# A nanobody at the strands and helices of the AbiEi antitoxin

Let's begin with an aspartate. It sits on a strand of our target, the AbiEi antitoxin of a type IV toxin-antitoxin system from Luteococcus, just where two loops of a nanobody meet.

Here is the target: MSDLLRLRRRDLSPVAAHRALQRGELQRIAPGVYRKSDRTAVDQDKLQAVALRPHATICLVSALAHHDLVDEIPTSLQVALPRGTRIPKRTPTLTWHAFDPDTFELGRDLVTIDGSSELIELYSPERSIVDAFRLRGQLGYETARDALKEWLRRGGKPAEIAQLAIQIPRAKRPVFDALEVLS

And here is the starting nanobody: QVQLVESGGGLVQAGGSLKVSCAASGRTVSDLNMAWFRQAPGKEREFVSGISRYGNTIYADSVKGRFTISRDNTKNTVSLQMDSLKPEDTAVYYCAAADARWSQSLLIRNPDYWGQGTQVTVSS

Here is the predicted structure of the unmutated complex.
């Protein structure tokens, strides 16, 4: 299961980790967390996200892109954490978002990380669209609208996304307004 | 109200292949998160593979590269193709499902629906 070597689990000693890093035999993924340097391509951003926070969940533009609902290429991996979780520092390729803990689990799905046996959570197409409307001030209304249009074109059922929007704070009105215009 | 019925189990030689299938009724498989679990004698039931309603697949490390999960919406079935079988793969294989509105993580921890299981035996 684990592609990661952790000092906390005593998979290796701090001295051994230091020596292996100096020799290029390991790469550091997060503080106290290492991976063998095998030159196999790996999605380092996703791996770092889950190594730093077990609840890390791909969200917003990154989740929409995963579902082919936008053409936009995100400049950093968008990752959600439950509000109250300490946001990791010094992660320039990751953008962290604090999501409502009461609804955090809604629409989460496990996916593989390219080049690793580790898994990470990803928000479903419906949850990602609902969040895009909720956060349209950041993402832009057109991004949320175009994602919804594409999802509907592929046979998405308005009732399913409406039902989810009712459960997510501040998502109901913008989603219902968009569904009224587009359907 | 979902019923799951497994089939396709049997005896196979080590290195051989076998396909088990799970027929669902009461709901369309495309509306469910579906998974295979297995339980060997004297061991706890363990996760083998899952397929979300969105088509995302995951595998336990012990079967990755050897097993393939698939879904057939026309037959309303989920199947597990098992290649390069080992004696350690001997177990009762159970089909499980959860309501699609919840995460695949919830499927793994607490499935809503279970089948009765099908025996797979891999001989040396």
């Amino acid at each position: 299961m684990s592609d990661l070597l952790r000092l906390r689990r005593r998979d290796l000693s701090p001295v051994a980790a230091h020596r292996a890093l100096q020799r290029g035999e390991l790469q550091r993924i997060a503080p106290g967390v290492y991976r063998k340097s095998d030159r196999t391509a790996v999605d380092q951003d996703k791996l770092q996200a889950v190594a730093l926070r077990p609840h890390a969940t791909i969200c917003l533009v990154s989740a929409l892109a995963h579902h082919d609902l936008v053409d936009e290429i995100p400049t950093s991996l968008q990752v959600a954490l439950p509000r109250g979780t300490r946001i990791p520092k010094r992660t320039p390729t990751l953008t962290w978002h604090a999501f409502d803990p009461d609804t955090f689990e809604l629409g989460r799905d496990l996916v593989t990380i390219d080049g690793s046996s580790e898994l990470i959570e990803l928000y479903s197409p419906e949850r990602s669209i609902v969040d895009a409307f909720r956060l349209r001030g950041q993402l832009g209304y057109e991004t949320a609208r175009d994602a919804l249009k594409e999802w509907l074109r592929r046979g998405g059922k308005p009732a399913e996304i409406a039902q989810l929007a009712i459960q997510i704070p501040r998502a109901k009105r913008p989603v219902f307004d968009a569904l009224e215009v587009l359907s | 109200q979902v019923q799951l019925v497994e089939s396709g189990g049997g005896l196979v030689q080590a290195g051989g292949s076998l396909k088990v299938s799970c027929a669902a009724s009461g709901r369309t498989v495309s509306d469910l998160n579906m998974a295979w679990f297995r339980q060997a004698p004297g061991k706890e039931r363990e996760f083998v593979s899952g397929i979300s309603r969105y088509g995302n697949t995951i595998y336990a490390d012990s079967v990755k590269g050897r097993f393939t999960i698939s879904r057939d919406n026309t037959k309303n079935t989920v199947s597990l193709q098992m290649d390069s079988l080992k004696p350690e793969d001997t177990a009762v294989y159970y089909c499980a499902a959860a309501d699609a509105r919840w995460s695949q993580s919830l499927l793994i921890r607490n499935p809503d629906y279970w089948g009765q299981g099908t025996q797979v035996t891999v001989s040396s």

All the structures and binding outcomes we will see are computational estimates, and none has been measured. Numbering runs sequentially along each chain, not by an antibody scheme.

That aspartate is target Asp109. The nanobody's CDR2 hydrogen-bonds to it through Ser52 and Asn56, while CDR3 runs along the same strand. Each round mutates the best design so far, which we call the reference. From here on, residues belong to the nanobody unless marked as the target's.

## Along the target strand

Round 1 changes Ile58 to Tyr, Arg101 to His and Ser103 to Tyr, and predicted affinity falls. In the reference, Ile58 rests on target Leu110, Ser103 lies against target Arg108, and Arg101 only grazes the surface. The new tyrosines may crowd the strand, but the variant has no reliable pose to check.

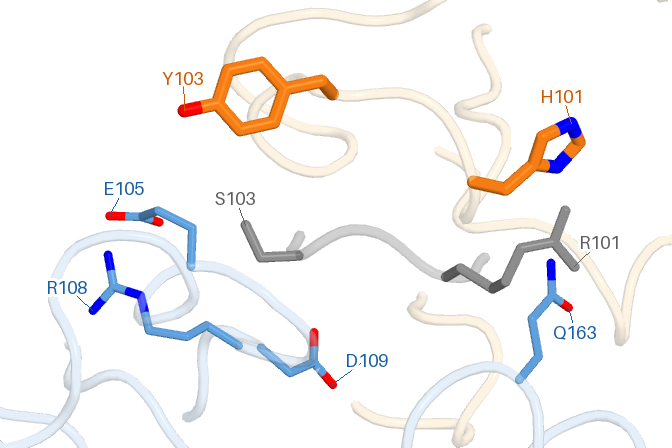
Ser103 to Tyr and Arg101 to His, overlaid on the reference pose near target Arg108, Asp109 and Gln163, with old side chains gray, new ones orange and target residues blue. Dashes in these pictures mark polar contacts in a single prediction; the text goes by what most predictions agree on, which may be fewer bonds.

Round 2 takes Ala98 to Arg, Arg101 to Leu and Gln104 to Leu, giving a better predicted binder and our new reference. Leu101 makes a backbone hydrogen bond with target Gly107 and nestles against target Gln163 and Leu164, a plausible home for a nonpolar side chain. Asn56 also settles against target Asp109. Yet Leu104 gives up the glutamine's hydrogen bonds to the strand, and position 98 has no lasting contact before or after. The gain belongs to the three mutations together.

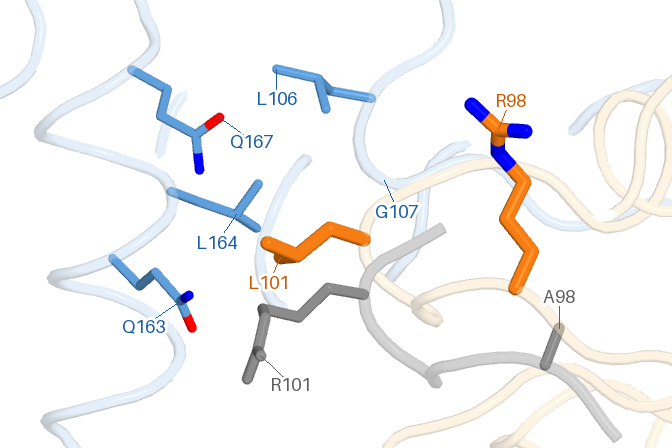
Arg101 to Leu and Ala98 to Arg, with target Gly107, Gln163 and Leu164.

## CDR2 and the target helices

In round 3 we have Arg53 to Tyr, Tyr54 to Glu and Ser103 to Asn, and predicted affinity falls steeply. In the reference, Arg53 forms a salt bridge with target Glu160, while Tyr54 covers target Ser124, Pro125 and Glu126 and hydrogen-bonds to that glutamate. No dependable pose emerges, but removing a charge pair and placing an acid near another acid could both hurt.

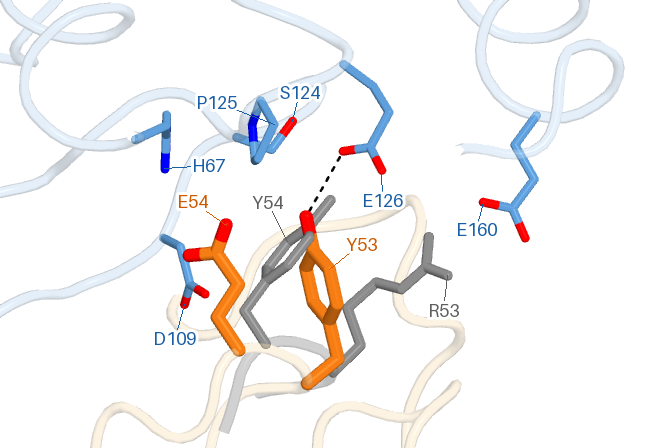
Tyr54 to Glu and Arg53 to Tyr, with target Pro125, Glu126 and Glu160.

## Around CDR3

Round 4 combines Leu101 to Phe, Ser105 to Ala and Ile108 to Arg, a set predicted to be deleterious. Alanine cannot make the hydrogen bond from Ser105 to target Glu121, and a rigid ring may fit poorly where Leu101 sits. Ile108 has no steady contact to lose. With the pose uncertain, these remain guesses.

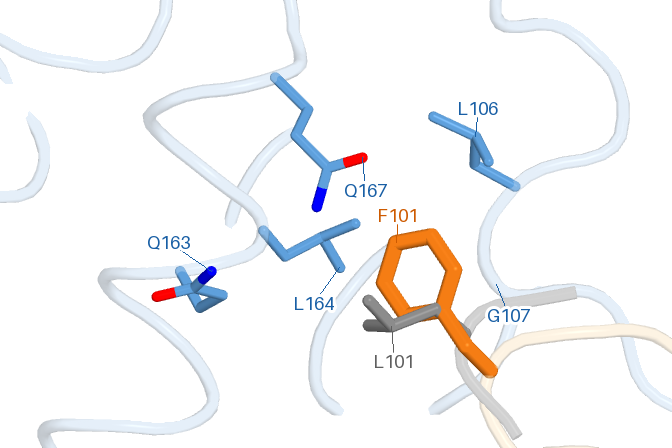
Leu101 to Phe, with target Gly107, Gln163 and Leu164.

With Asp31 to Asn and Leu101 to Ser, round 5 yields a poorer predicted binder. Asp31, in CDR1, lies near the like charge of target Glu160, so neutralizing it looks helpful. Serine, however, offers little of the leucine's nonpolar surface to target Leu164. That may outweigh any relief, though the variant cannot be placed with confidence.

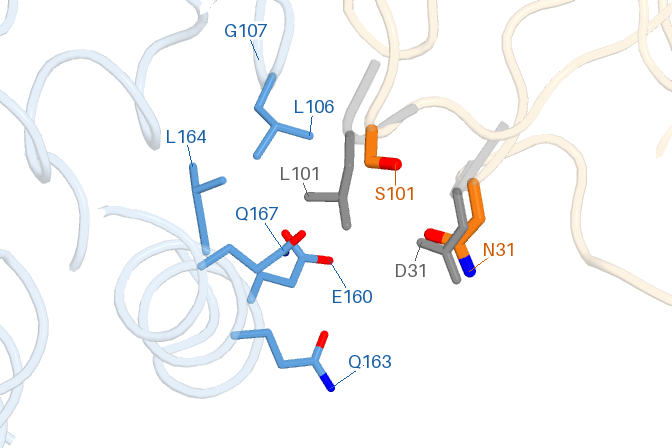
Leu101 to Ser and Asp31 to Asn, with target Glu160, Gln163 and Leu164.

Round 6 pairs Asp31 to Gly with Ser103 to Pro, and predicted affinity drops. The repulsion near target Glu160 disappears, and proline keeps the contact with target Arg108 while adding one with target Glu105. These contacts don't explain the loss. Both new residues alter backbone freedom, which might disturb the loops.

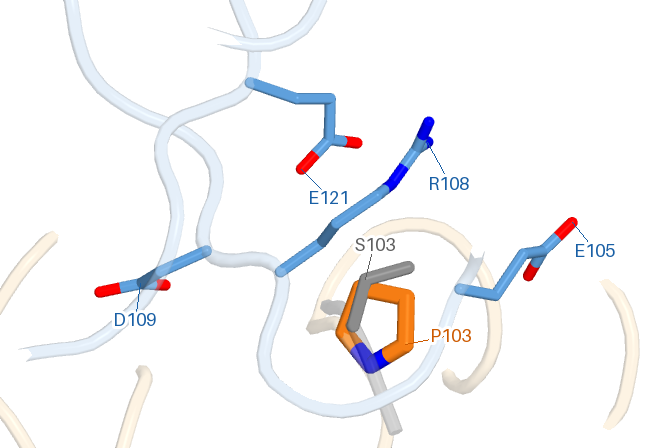
Ser103 to Pro, with target Glu105, Arg108 and Asp109.

Ile58 to Leu, Ser103 to Asn and Leu104 to Ser make up round 7, and the result is a poorer predicted binder. The reference's Ile58 lies against target Leu110 and Leu119, a hydrophobic patch where branching could matter, while Leu104 only brushes the strand. Lacking a trustworthy pose, we cannot single out a cause.

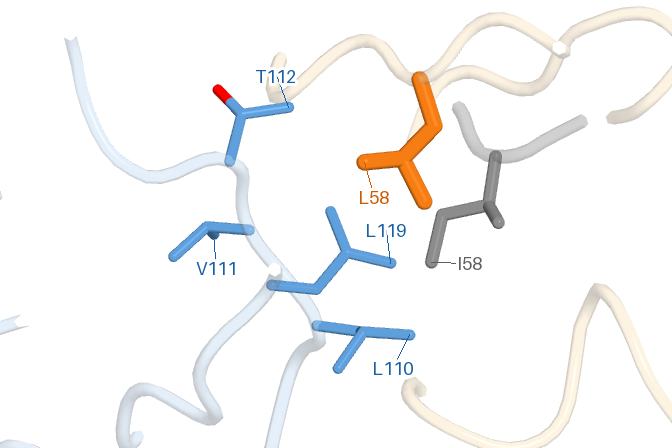
Ile58 to Leu, with target Leu110, Val111 and Leu119.

Round 8 brings Leu101 to Gln and Ser103 to Arg, which are predicted to be strongly deleterious. The pose is unresolved, but the reference suggests two problems. Glutamine puts a polar group where leucine meets target Leu164, and arginine puts a long, positive side chain beside target Arg108.

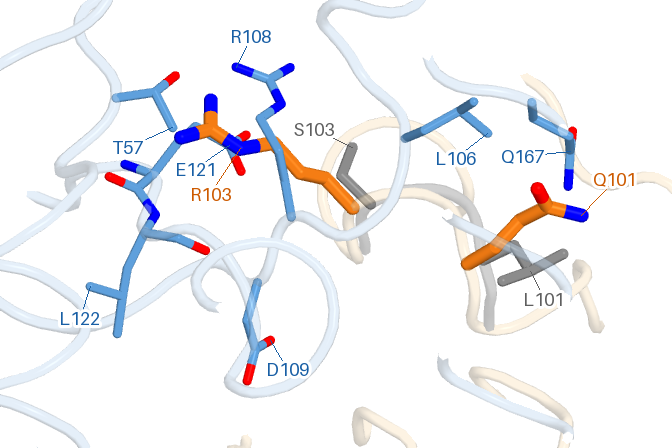
Ser103 to Arg and Leu101 to Gln, overlaid on the reference pose near target Leu106, Arg108 and Asp109.

## CDR2 around the aspartate

For round 9, the mutations are Tyr54 to Asp, Asn56 to Arg and Ile58 to Thr. Predicted affinity plunges, and no convincing pose remains. Arginine might seem a natural partner for target Asp109, but the compact Asn56 already hydrogen-bonds there and touches target Val111. Meanwhile, aspartate brings negative charge toward target Glu126, and threonine offers the target's leucines less hydrocarbon. Any of these could contribute.

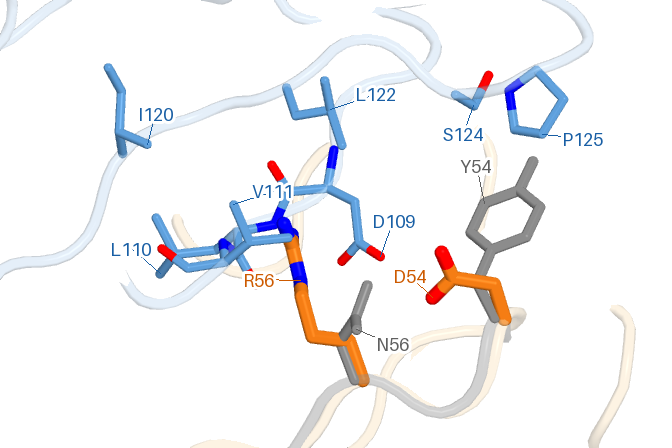
Tyr54 to Asp and Asn56 to Arg, overlaid on the reference pose near target Asp109, Val111 and Pro125.

Round 10 tries Ser52 to Lys with Ser103 to Asp, producing a far poorer predicted binder. On paper, both charges are complementary, since Ser52 hydrogen-bonds to target Asp109 and Ser103 touches target Arg108. The model finds no secure pose. Perhaps lysine is too long for a serine's place, or the new aspartate is repelled by the target's nearby acids.

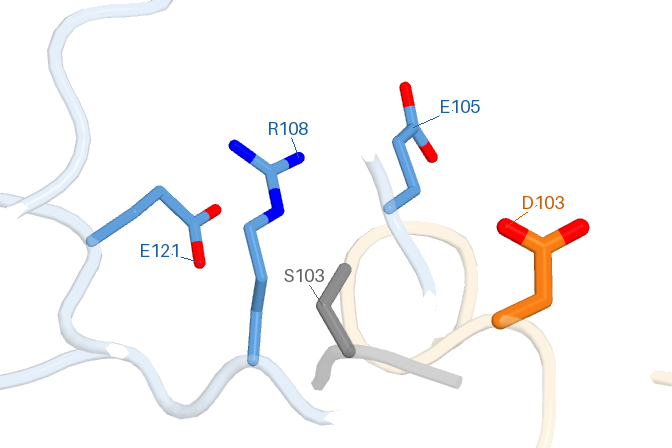
Ser103 to Asp, overlaid on the reference pose near target Glu105, Arg108 and Glu121.

Round 11 changes only Tyr54 to Phe, and predicted affinity falls sharply. Phenylalanine keeps the ring that covers target Pro125 but lacks the hydroxyl. Although the variant's pose is uncertain, the natural inference is that the hydrogen bond to target Glu126 matters greatly.

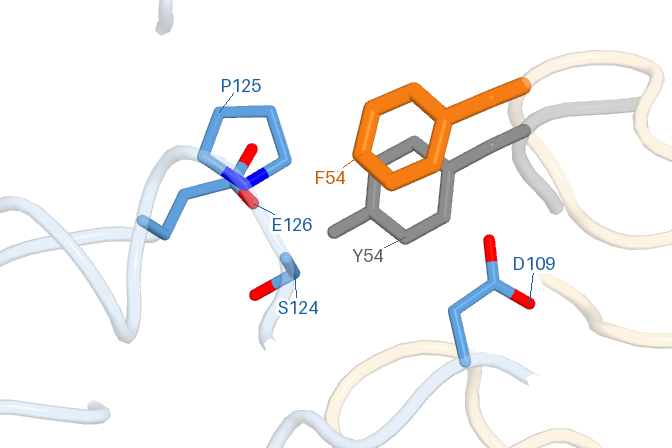
Tyr54 to Phe, with target Ser124, Pro125 and Glu126.

## CDR3 and the loop before the strand

Round 12 changes Leu101 to Ile and Asn110 to Asp. Predicted affinity rises, and both are carried into the reference. Isoleucine keeps the backbone hydrogen bond with target Gly107 but shifts its packing from target Gln163 and Leu164 to target Leu106. Its shape may suit that loop, though we cannot exclude an indirect effect from position 110, which stays out of steady contact.

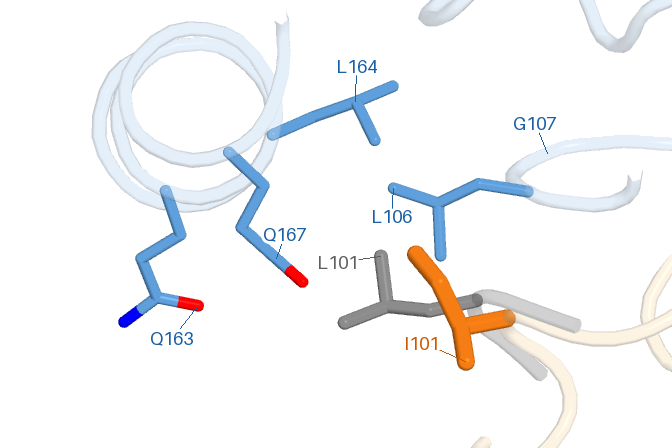
Leu101 to Ile, with target Leu106, Gly107 and Leu164.

Ser105 to Gly, alone in round 13, is predicted to be deleterious. Serine hydrogen-bonds to target Glu121, whereas glycine merely skims that residue and target Leu110. The missing hydroxyl is the likely cost, which also fits the alanine in round 4.

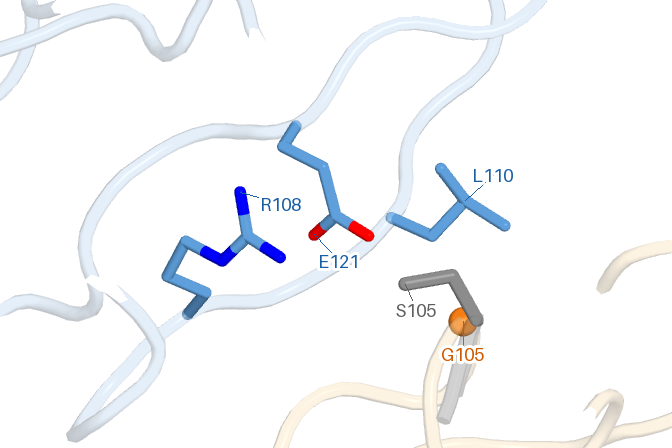
Ser105 to Gly, with target Arg108, Leu110 and Glu121.

In round 14, the nanobody's Leu106 goes to His, giving a far better predicted binder that becomes the reference. The leucine has no stable contact with the target. Histidine hydrogen-bonds to target Glu105, and Ser103 now also leans on target Asp109. Because this mutation comes alone, it earns the credit, probably by offering a donor to a carboxylate that leucine cannot engage.

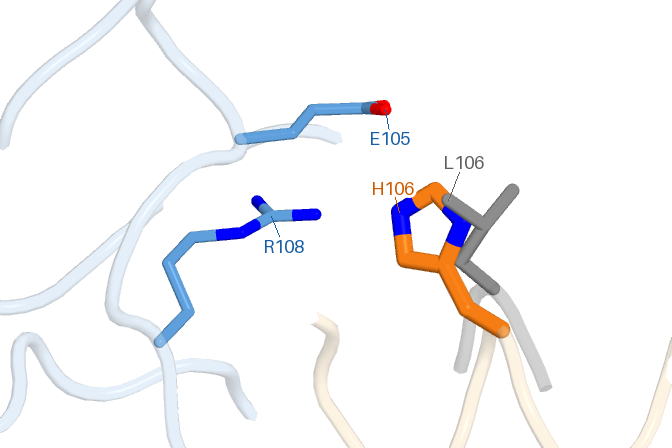
Nanobody Leu106 to His, with target Glu105 and Arg108.

## Across CDR2 and CDR3

Round 15 joins Tyr54 to Asn with Ile58 to Leu, and the predicted loss of affinity is large. The reference's Tyr54 now touches target Asp109 as well. Asparagine can donate a hydrogen bond, but probably lacks the reach and broad face to replace it. Leucine may also sit differently on target Leu110 and Leu119, and without a firm pose we cannot separate the effects.

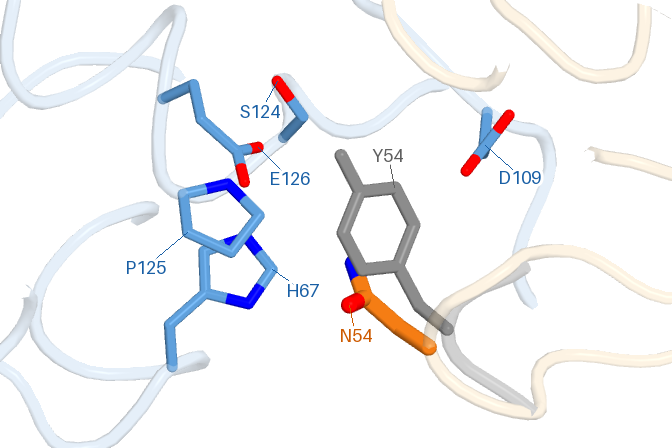
Tyr54 to Asn, with target Asp109, Pro125 and Glu126.

Round 16 takes Leu104 to Phe and His106 to Ala, a pair predicted to be strongly deleterious. Phe104 keeps the leucine's contact with target Leu110, adds target Asp109 and makes a backbone hydrogen bond with target Arg108. Alanine, though, loses the hydrogen bond to target Glu105. The loop also rearranges: Ile101 trades target Leu106 for target Leu164, Trp102 leaves target Glu105, and Ser103 moves from target Asp109 toward target Glu105. Given round 14, losing histidine is the likelier cause, though phenylalanine may contribute.

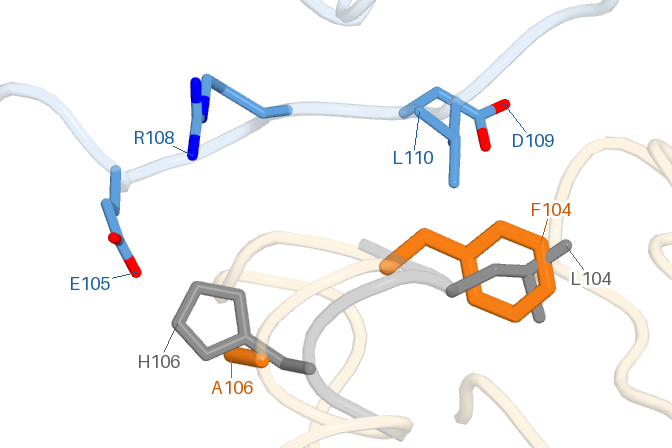
Leu104 to Phe and His106 to Ala, with target Glu105, Arg108, Asp109 and Leu110.

Round 17 applies Tyr54 to Phe to the current reference, and it is a much poorer predicted binder. Again, no reliable pose is found. Even with His106 present, CDR3 apparently cannot make up for the lost hydrogen bond to target Glu126.

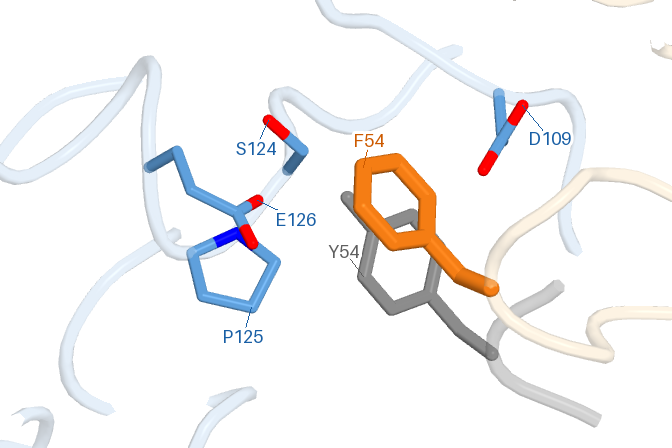
Tyr54 to Phe, with target Asp109, Ser124, Pro125 and Glu126.

## What this target asks for

The best design comes from round 14 and carries Ala98 to Arg, Arg101 to Ile, Gln104 to Leu, Leu106 to His and Asn110 to Asp. It is a far better predicted binder than the start, with a confidently modelled interface.

Here is its sequence: QVQLVESGGGLVQAGGSLKVSCAASGRTVSDLNMAWFRQAPGKEREFVSGISRYGNTIYADSVKGRFTISRDNTKNTVSLQMDSLKPEDTAVYYCAARDAIWSLSHLIRDPDYWGQGTQVTVSS

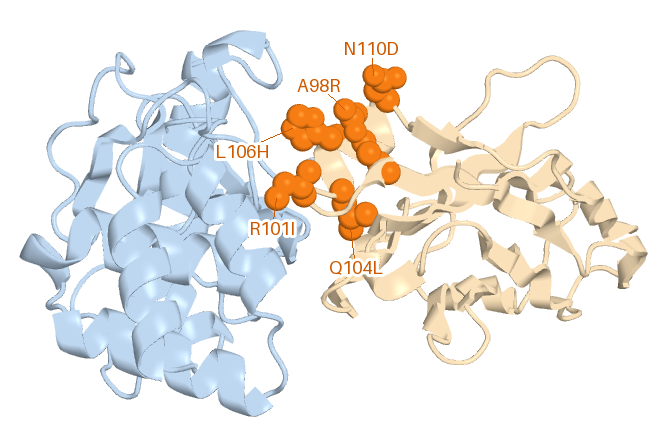
The final complex, with the target pale blue, the nanobody pale orange and side chains that differ from the start as orange spheres.

The predictions favor well-placed hydrogen-bond donors for this target's acids. Single mutations make the clearest case, supporting Tyr54 for target Glu126, His106 for target Glu105 and Ser105 for target Glu121. The modelled interface also has compact Ser52 and Asn56 on target Asp109, Arg53 paired with target Glu160, and a small Ser103 that lies along the strand and bonds to target Glu121.

Between these polar contacts, the predictions favor nonpolar side chains on the target's leucines: Ile101 and Trp102 on target Leu106, and Ile58 and Leu104 on target Leu110. That evidence is softer, since Trp102 is never mutated and the others change only in combination.

Above all, the predictions argue against removing the donors at positions 54, 105 and 106. They also discourage polar residues at 101 and replacements for Ile58 or Ser103. And they advise caution with opposite charges, because the variants that put lysine or arginine beside our opening aspartate, each alongside other mutations, lose much of their predicted affinity.